# Swaps in a nanobody against an Hpt domain-containing protein

The starting design was a nanobody (VHH) modelled against an Hpt domain-containing protein from Acetobacteraceae.

Target sequence: MYDRSQGANSPVFQPGREPSAMPNDQAFLATRHGPVLAGLCADELRERHPRIQAAAAAGDFRGLQAEAHALRGVAANFGLGVLAEDLLALETAARQSDADRLRSLLGRLPDEVAKALTALGQNKP

Starting design: QLQLVESGGGLVQAGGSMRLSCAASRNIDLFAMGWHRQAPGKQRELVAKIKGDSPTYADSVKGRFTISRDNTKNTVYLQMNSLKVEDTAVYYCAAENLVTEESYWGQGTQVTVSS

Computed backbone of the complex, before any changes:
């Protein structure tokens, strides 16, 4: 059991729960993980999202699967549930060779990454 | 770059069978794969296509030809049974990227069916 003093909270965060997209996600996620961890998550989003798009465009299934899987893990760790679900759906569509679903999910992904970066407090100059 | 190389063509008597292979230079999981053919003086036509595990066939070959793929070997096959003289053609392997729809073609392999 995690028992916290006021304003401080550590391993009670549960990957895969639906805390993402909440109105105060930016403040919530930054507070619970601290600016350093939020920055590391944002770095992963910025690095891996373009790799997913490039692997898909190149027809590189192994690359797509590896990058989507890794980013899904990061997203789940930081409570970005919608993004984590979309990345799982992307892996599934790739395994099933579902071209329409693949293109749809890849088209949505930039918006979902932008929302995630905003929630982490990392999309502002 | 995706390169495709066909093999397995040759001479066969009518009623016979033959298997064509298409080796891809890299993984083909995110490609729809297919076979086309072009007989002398005719236009190239689709013979068979496979997207994931879902094959489709031209009416002229349905029930006689089977397309399959082995993604672990980056290879696509065309099993041709009950061959007819009218199946004589150059057979081309083709790939279409599921995301971009770009197409890639092999150089072709000759299949000749003698009566």
């Amino acid at each position: 059991m995690y028992d916290r003093s006021q304003g401080a909270n550590s391993p009670v965060f549960q990957p895969g729960r639906e805390p993402s997209a909440m109105p105060n996600d930016q403040a919530f996620l930054a507070t619970r993980h601290g600016p350093v961890l939020a920055g590391l998550c944002a770095d992963e989003l910025r690095e891996r999202h373009p790799r997913i798009q490039a692997a898909a465009a190149a027809g590189d299934f192994r690359g797509l699967q590896a990058e989507a899987h890794a980013l899904r893990g990061v997203a789940a760790n930081f409570g970005l549930g919608v993004l984590a679900e979309d990345l799982l759906a992307l892996e599934t569509a790739a395994r099933q060779s579902d071209a329409d679903r693949l293109r749809s999910l890849l088209g949505r992904l930039p918006d979902e990454v932008a929302k995630a970066l905003t929630a982490l407090g990392q999309n502002k100059p | 770059q995706l390169q495709l190389v066909e093999s397995g063509g040759g001479l066969v008597q009518a009623g016979g069978s033959m298997r064509l292979s298409c080796a891809a230079s890299r993984n083909i999981d995110l490609f729809a794969m297919g076979w086309h053919r072009q007989a002398p003086g005719k236009q190239r036509e689709l013979v068979a296509k496979i997207k994931g595990d879902s094959p489709t066939y031209a009416d002229s070959v349905k029930g006689r030809f089977t397309i399959s793929r082995d993604n672990t070997k980056n290879t696509v096959y065309l099993q041709m049974n009950s061959l007819k003289v009218e199946d004589t053609a150059v057979y081309y392997c083709a790939a279409e990227n599921l995301v971009t729809e770009e197409s890639y073609w092999g150089q072709g392999t000759q299949v000749t069916v003698s009566s």

The structures and binding effects described here, however plausible, were computed rather than measured. Residues are numbered sequentially along each chain, without an antibody scheme.

The binder sat on two helical stretches of the target and their adjoining loops. In CDR1, R26 and N27 hydrogen-bonded to target backbone, while D29, L30 and F31 covered the area around target G59, F61 and S97. In CDR3, N97 bonded to the backbone of target A57, and L98, V99 and T100 lay against a largely nonpolar surface. Binder E101 formed a salt bridge with target R103.

## Trial 1: E101D

All told, the E101D variant was predicted to bind the target more strongly, and it became the running best. The shorter acid kept the salt bridge to target R103, but the pose shifted. Binder R26 traded its bonds to target backbone for a salt bridge with target D60, and framework residue L2 gained a backbone hydrogen bond to target A58. The benefit may have come from this reseating.

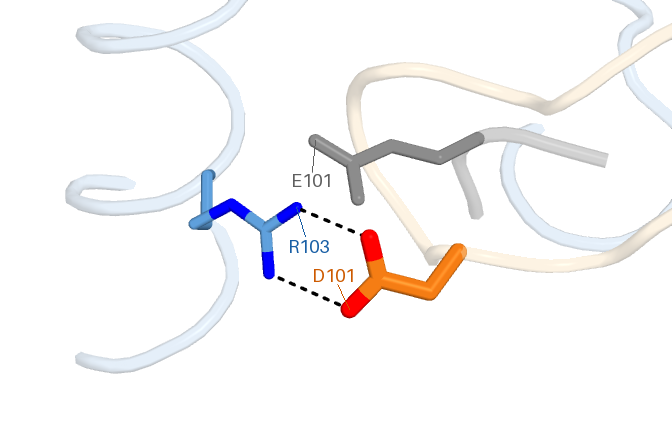
E101D beside target R103, with the old side chain gray, the new one orange and the target's residues blue. Here and below, any dashes link polar atoms that lie close in one sampled model; the discussion ignores those that don't recur across predictions.

## Trial 2: V99I

The predicted effect of V99I on binding was negative. Valine had nestled against target F61, A99 and L102, whereas isoleucine met A56, L102 and L106 and bonded through its backbone to R103. The binder shifted and lost its new L2 and R26 contacts, suggesting that the extra carbon fitted poorly.

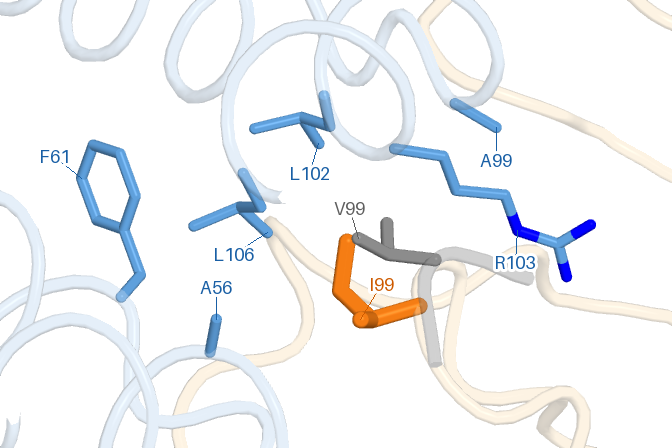
V99I among target A56, F61, A99, L102, R103 and L106.

## Trial 3: G52K and D101L

Flag on G52K with D101L: predicted affinity loss. Binder position 52, in CDR2, made no lasting target contact before or after. Leucine at 101 gave up the salt bridge and only grazed target R103, a plausible cause, although neither swap was tested alone.

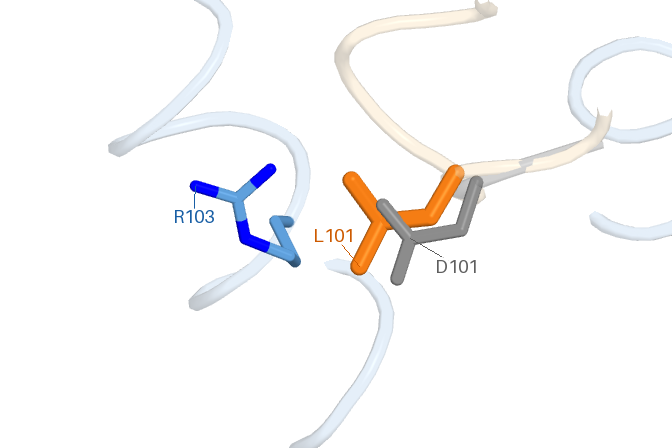
D101L beside target R103.

## Trial 4: D29Y

With D29Y in place, the binder was predicted to underperform the running best by a wide margin. The CDR1 aspartate had hydrogen-bonded to target S97, and the variant could not be placed reliably. A bulky ring may be a poor substitute for a small polar group at this loop.

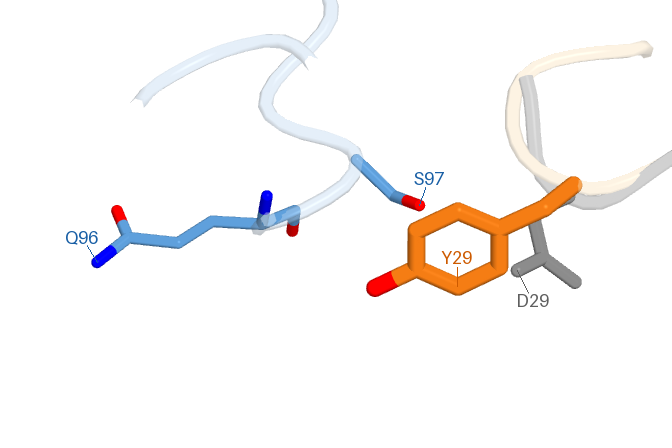
D29Y near target Q96 and S97, with the variant laid onto the earlier design's pose.

## Trial 5: L30T and T100E

Expected effect on affinity, L30T with T100E: strongly detrimental. Binder L30 had rested against target F61, S97, A99 and L102, and binder T100 against target A56. No trustworthy pose emerged. Both swaps brought more polarity to mostly nonpolar surroundings, so either could have been responsible.

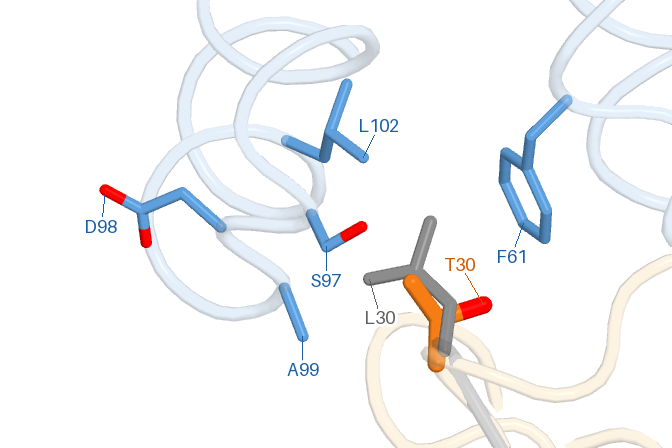
L30T overlaid on the earlier pose, with target F61, S97, D98, A99 and L102.

## Trial 6: F31Q

All told, the F31Q variant was predicted to bind far more weakly. The CDR1 phenylalanine had covered target G59 and F61, and with glutamine the binder's placement became uncertain. A flexible amide probably could not replace a flat, hydrophobic ring there.

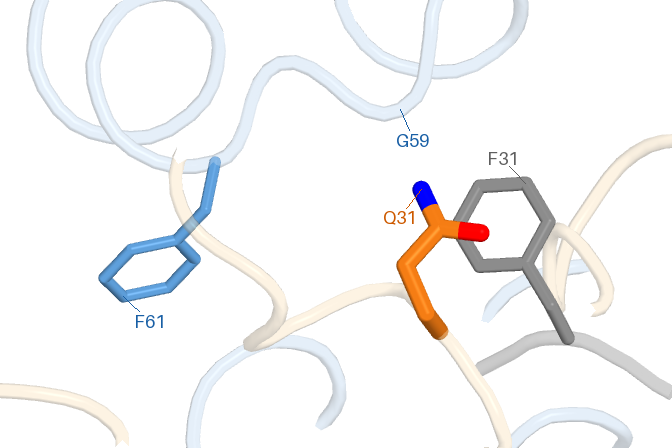
F31Q with target G59 and F61.

## Trial 7: N97I

The computed effect of N97I on binding was negative. The CDR3 asparagine had hydrogen-bonded to the backbone of target A56 and leaned on F61. Isoleucine, whose side chain cannot make that bond, lay against target A57 and A58 instead. The pose moved, and binder L2 and R26 lost their respective holds on target A58 and D60.

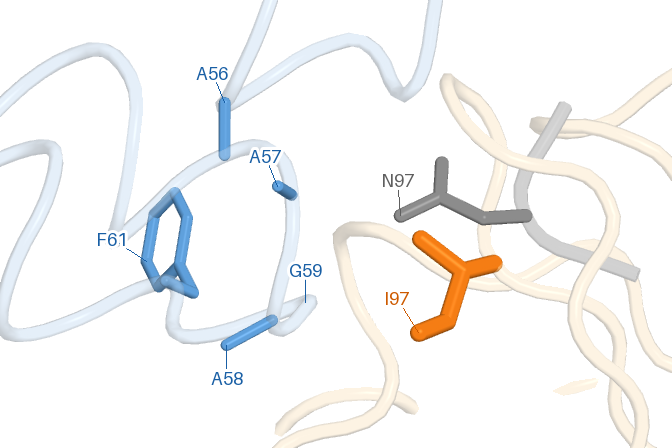
N97I with target A56, A57, A58, G59 and F61.

## Trial 8: T100L

Flag on T100L: affinity predicted to stay about the same, so the swap was not kept. Leucine retained threonine's contact with target A56 and also reached A57, but the salt bridge from binder D101 to target R103 disappeared. The gain and loss may have cancelled.

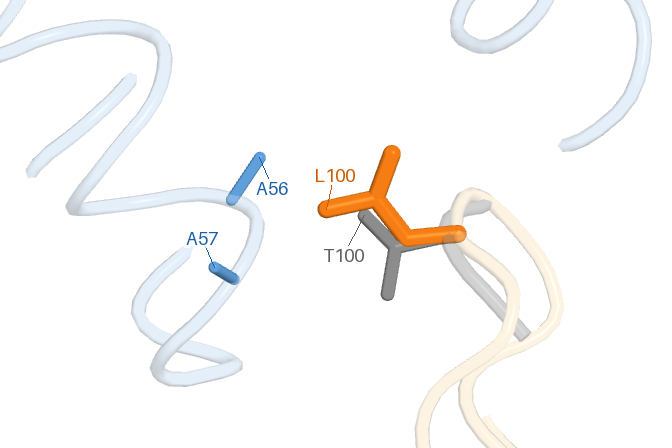
T100L against target A56 and A57.

## Trial 9: T56E

With T56E in place, the binder was predicted to fall far short of the running best. Neither residue at this CDR2 position touched the target steadily. Elsewhere, binder L2, D29 and F31 lost contacts with target A58, S97 and F61, respectively. The contacts did not explain how the swap caused this.

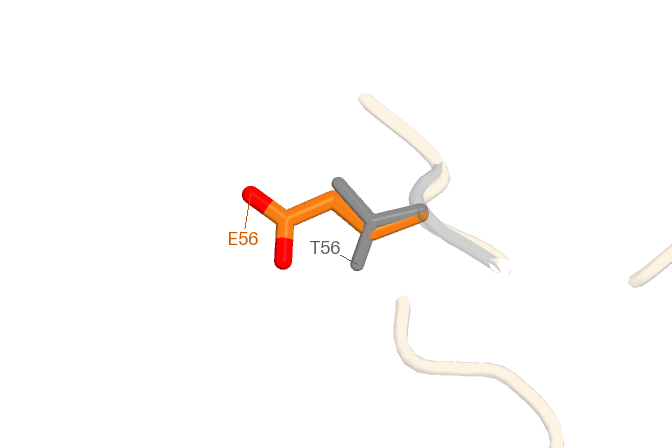
T56E, with the old binder laid onto the new pose and no target residue near enough to draw.

## Trial 10: P55A and D101L

Expected effect on affinity, P55A with D101L: detrimental. Binder position 55, in CDR2, had no stable target contact either way, while L101 again merely brushed target R103. The pose shifted, breaking the salt bridge from binder R26 to target D60. Its presence in both losing pairs cast suspicion on D101L without isolating it.

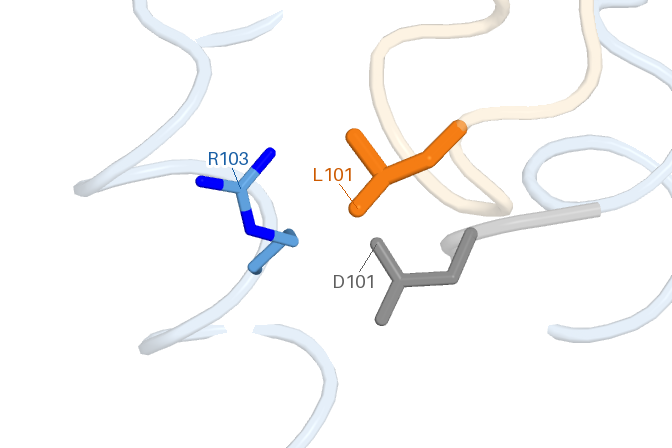
D101L near target R103.

## Trial 11: V99T

All told, the V99T variant was predicted to bind much more weakly. Threonine is about valine's size but carries a hydroxyl. It left target F61 and A99, bonded to the backbone of A56 and touched L102 and L106, while the binder slid out of its L2 and R26 contacts. Together with V99I, this suggested that both shape and nonpolar character mattered here.

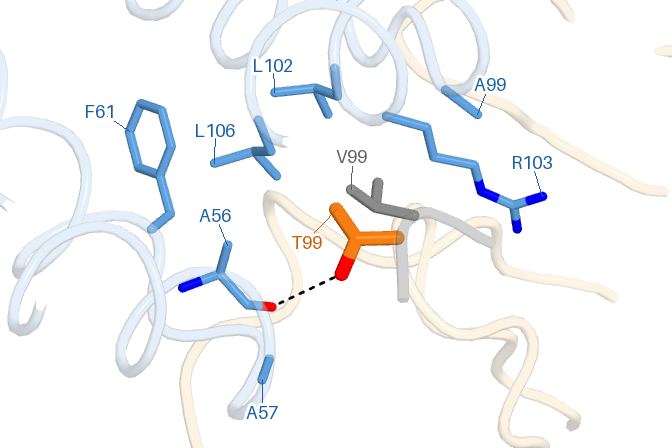
V99T among target A56, A57, F61, A99, L102, R103 and L106.

## Trial 12: D29L

The predicted effect of D29L on binding was sharply negative. Leucine's side chain could not replace aspartate's hydrogen bond to target S97, and no dependable pose was found. As tyrosine had also fared badly, the position appeared to need something small and polar, perhaps specifically an acid.

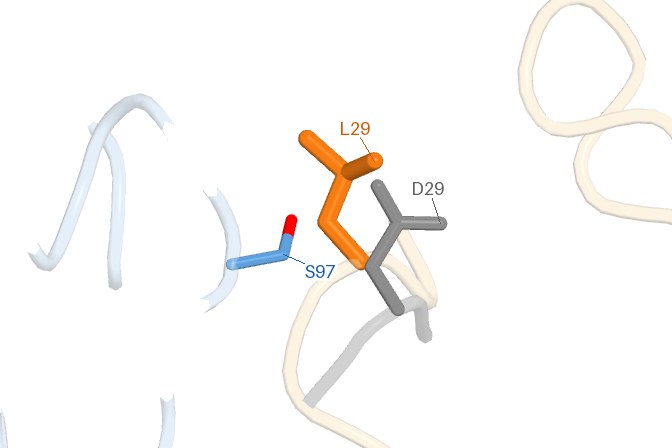
D29L beside target S97.

## Trial 13: G52K and E102Y

Flag on G52K with E102Y: predicted affinity gain. Both swaps joined E101D in the running best. Binder position 52 still had no steady partner, and Y102 in CDR3 only skimmed target A57, as glutamate had. The contacts left the gain unexplained, and neither swap could be credited alone.

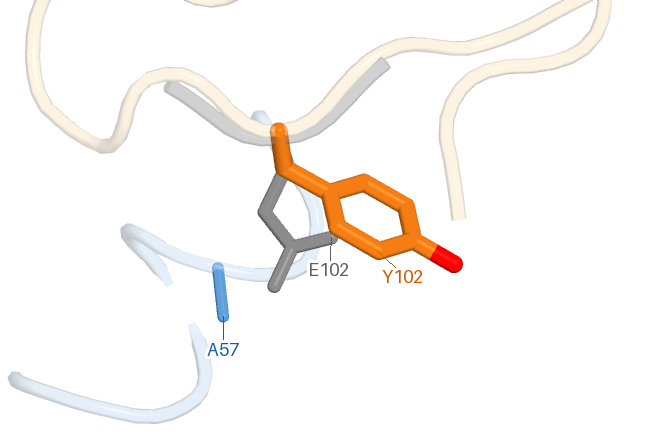
E102Y beside target A57.

## Trial 14: T100V

With T100V in place, the binder was predicted to outperform the running best, and the swap was carried forward. Valine kept the contact with target A56, replacing a hydroxyl with a methyl that probably suited alanine better. Binder D29 gained packing against target S97, while binder D101 lost its salt bridge. Leucine at 100 had only broken even, so a compact shape may also have helped.

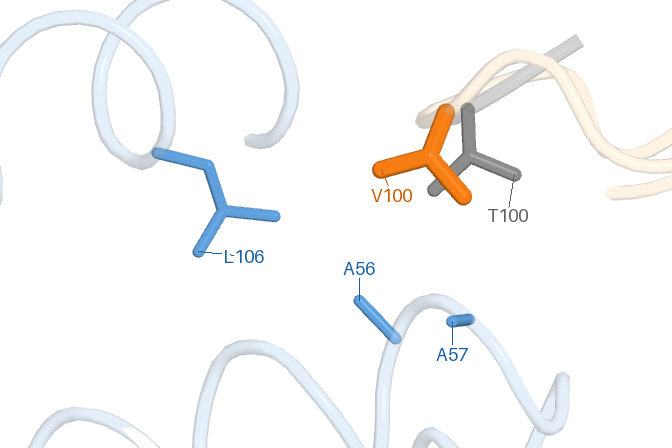
T100V with target A56, A57 and L106.

## Trial 15: F31Y

Expected effect on affinity, F31Y: strongly detrimental. Tyrosine stayed against target F61 and hydrogen-bonded to the backbone of G59, but binder L2 and Y104 lost contacts with target A58. Accommodating the hydroxyl seemed to cost more than its new bond returned.

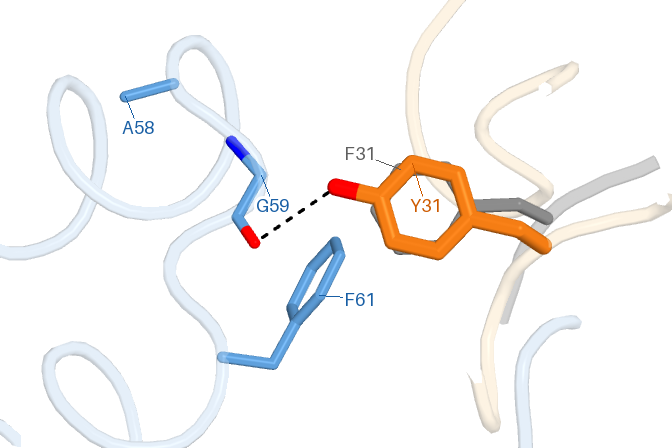
F31Y with target A58, G59 and F61.

## Trial 16: F31W and Y102R

All told, the variant with F31W and Y102R was predicted to bind far more weakly. Tryptophan kept target G59 but lost F61, while arginine lay against target A57, as tyrosine by then did. Binder L2 and Y104 lost hydrogen bonds to target A58 and A57, respectively. An oversized ring at 31 was a plausible cause, though Y102R could have contributed.

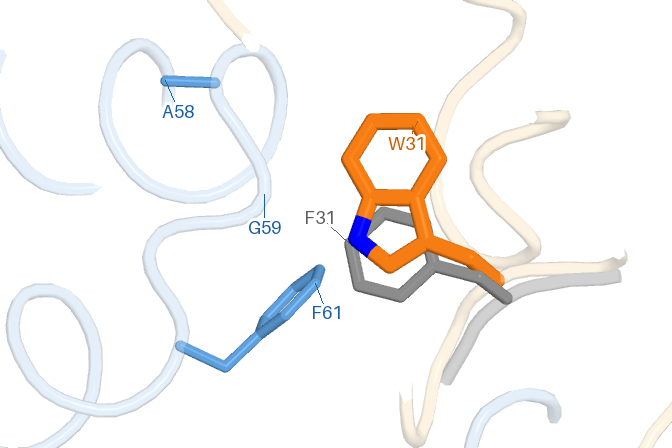
F31W with target A58, G59 and F61.

## Trial 17: R26L and N97L

The computed effect of R26L with N97L on binding was heavily negative. The swaps removed the groups that had formed a salt bridge with target D60 and a hydrogen bond with the backbone of target A56. The variant had no reliable pose, and the share owed to each swap remained unknown.

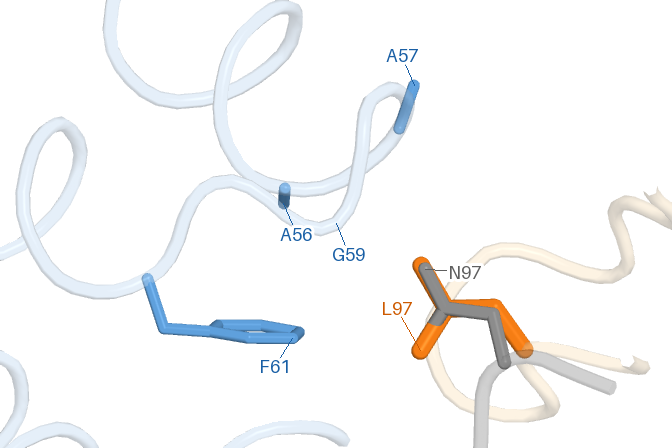
N97L with target A56, A57, G59 and F61.

## The design with G52K, T100V, E101D and E102Y

The overall best design came from trial 14. It was predicted to bind far better than the start, and its interface was modelled with confidence.

Final sequence: QLQLVESGGGLVQAGGSMRLSCAASRNIDLFAMGWHRQAPGKQRELVAKIKKDSPTYADSVKGRFTISRDNTKNTVYLQMNSLKVEDTAVYYCAAENLVVDYSYWGQGTQVTVSS

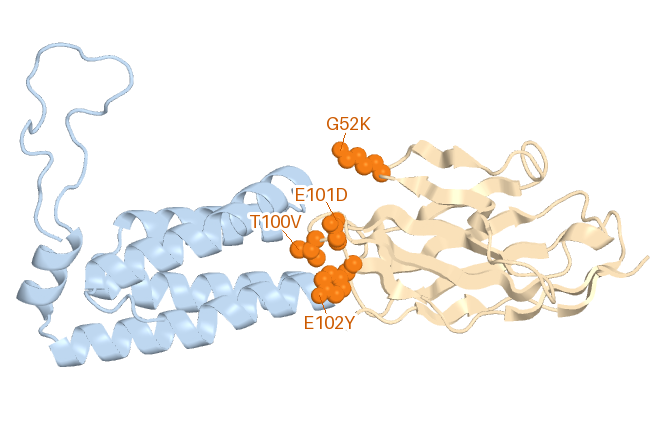
The whole final complex, with the target pale blue, the binder pale orange and the side chains that differ from the start as orange spheres.

## What this target wants

The predictions favored a closely fitted hydrophobic core of binder L30, F31 and V99 around target F61. Phenylalanine at 31 and valine at 99 beat every alternative tried, and a compact nonpolar residue at 100 suited target A56.

Around that core, they favored specific polar partners: binder R26 for target D60, binder D29 for target S97, and binder N97 for the backbone of target A56. Binder L2 and Y104 held the target backbone from A57 to G59. Aspartate was preferred to glutamate at binder position 101, although its salt bridge proved dispensable, and K52 and Y102 were supported only as a pair.

The predictions argued against adding bulk or polarity to the core, replacing the polar anchors with hydrophobic residues, and placing glutamate at binder position 56. A new hydrogen bond was not enough when it came at the cost of the surrounding fit.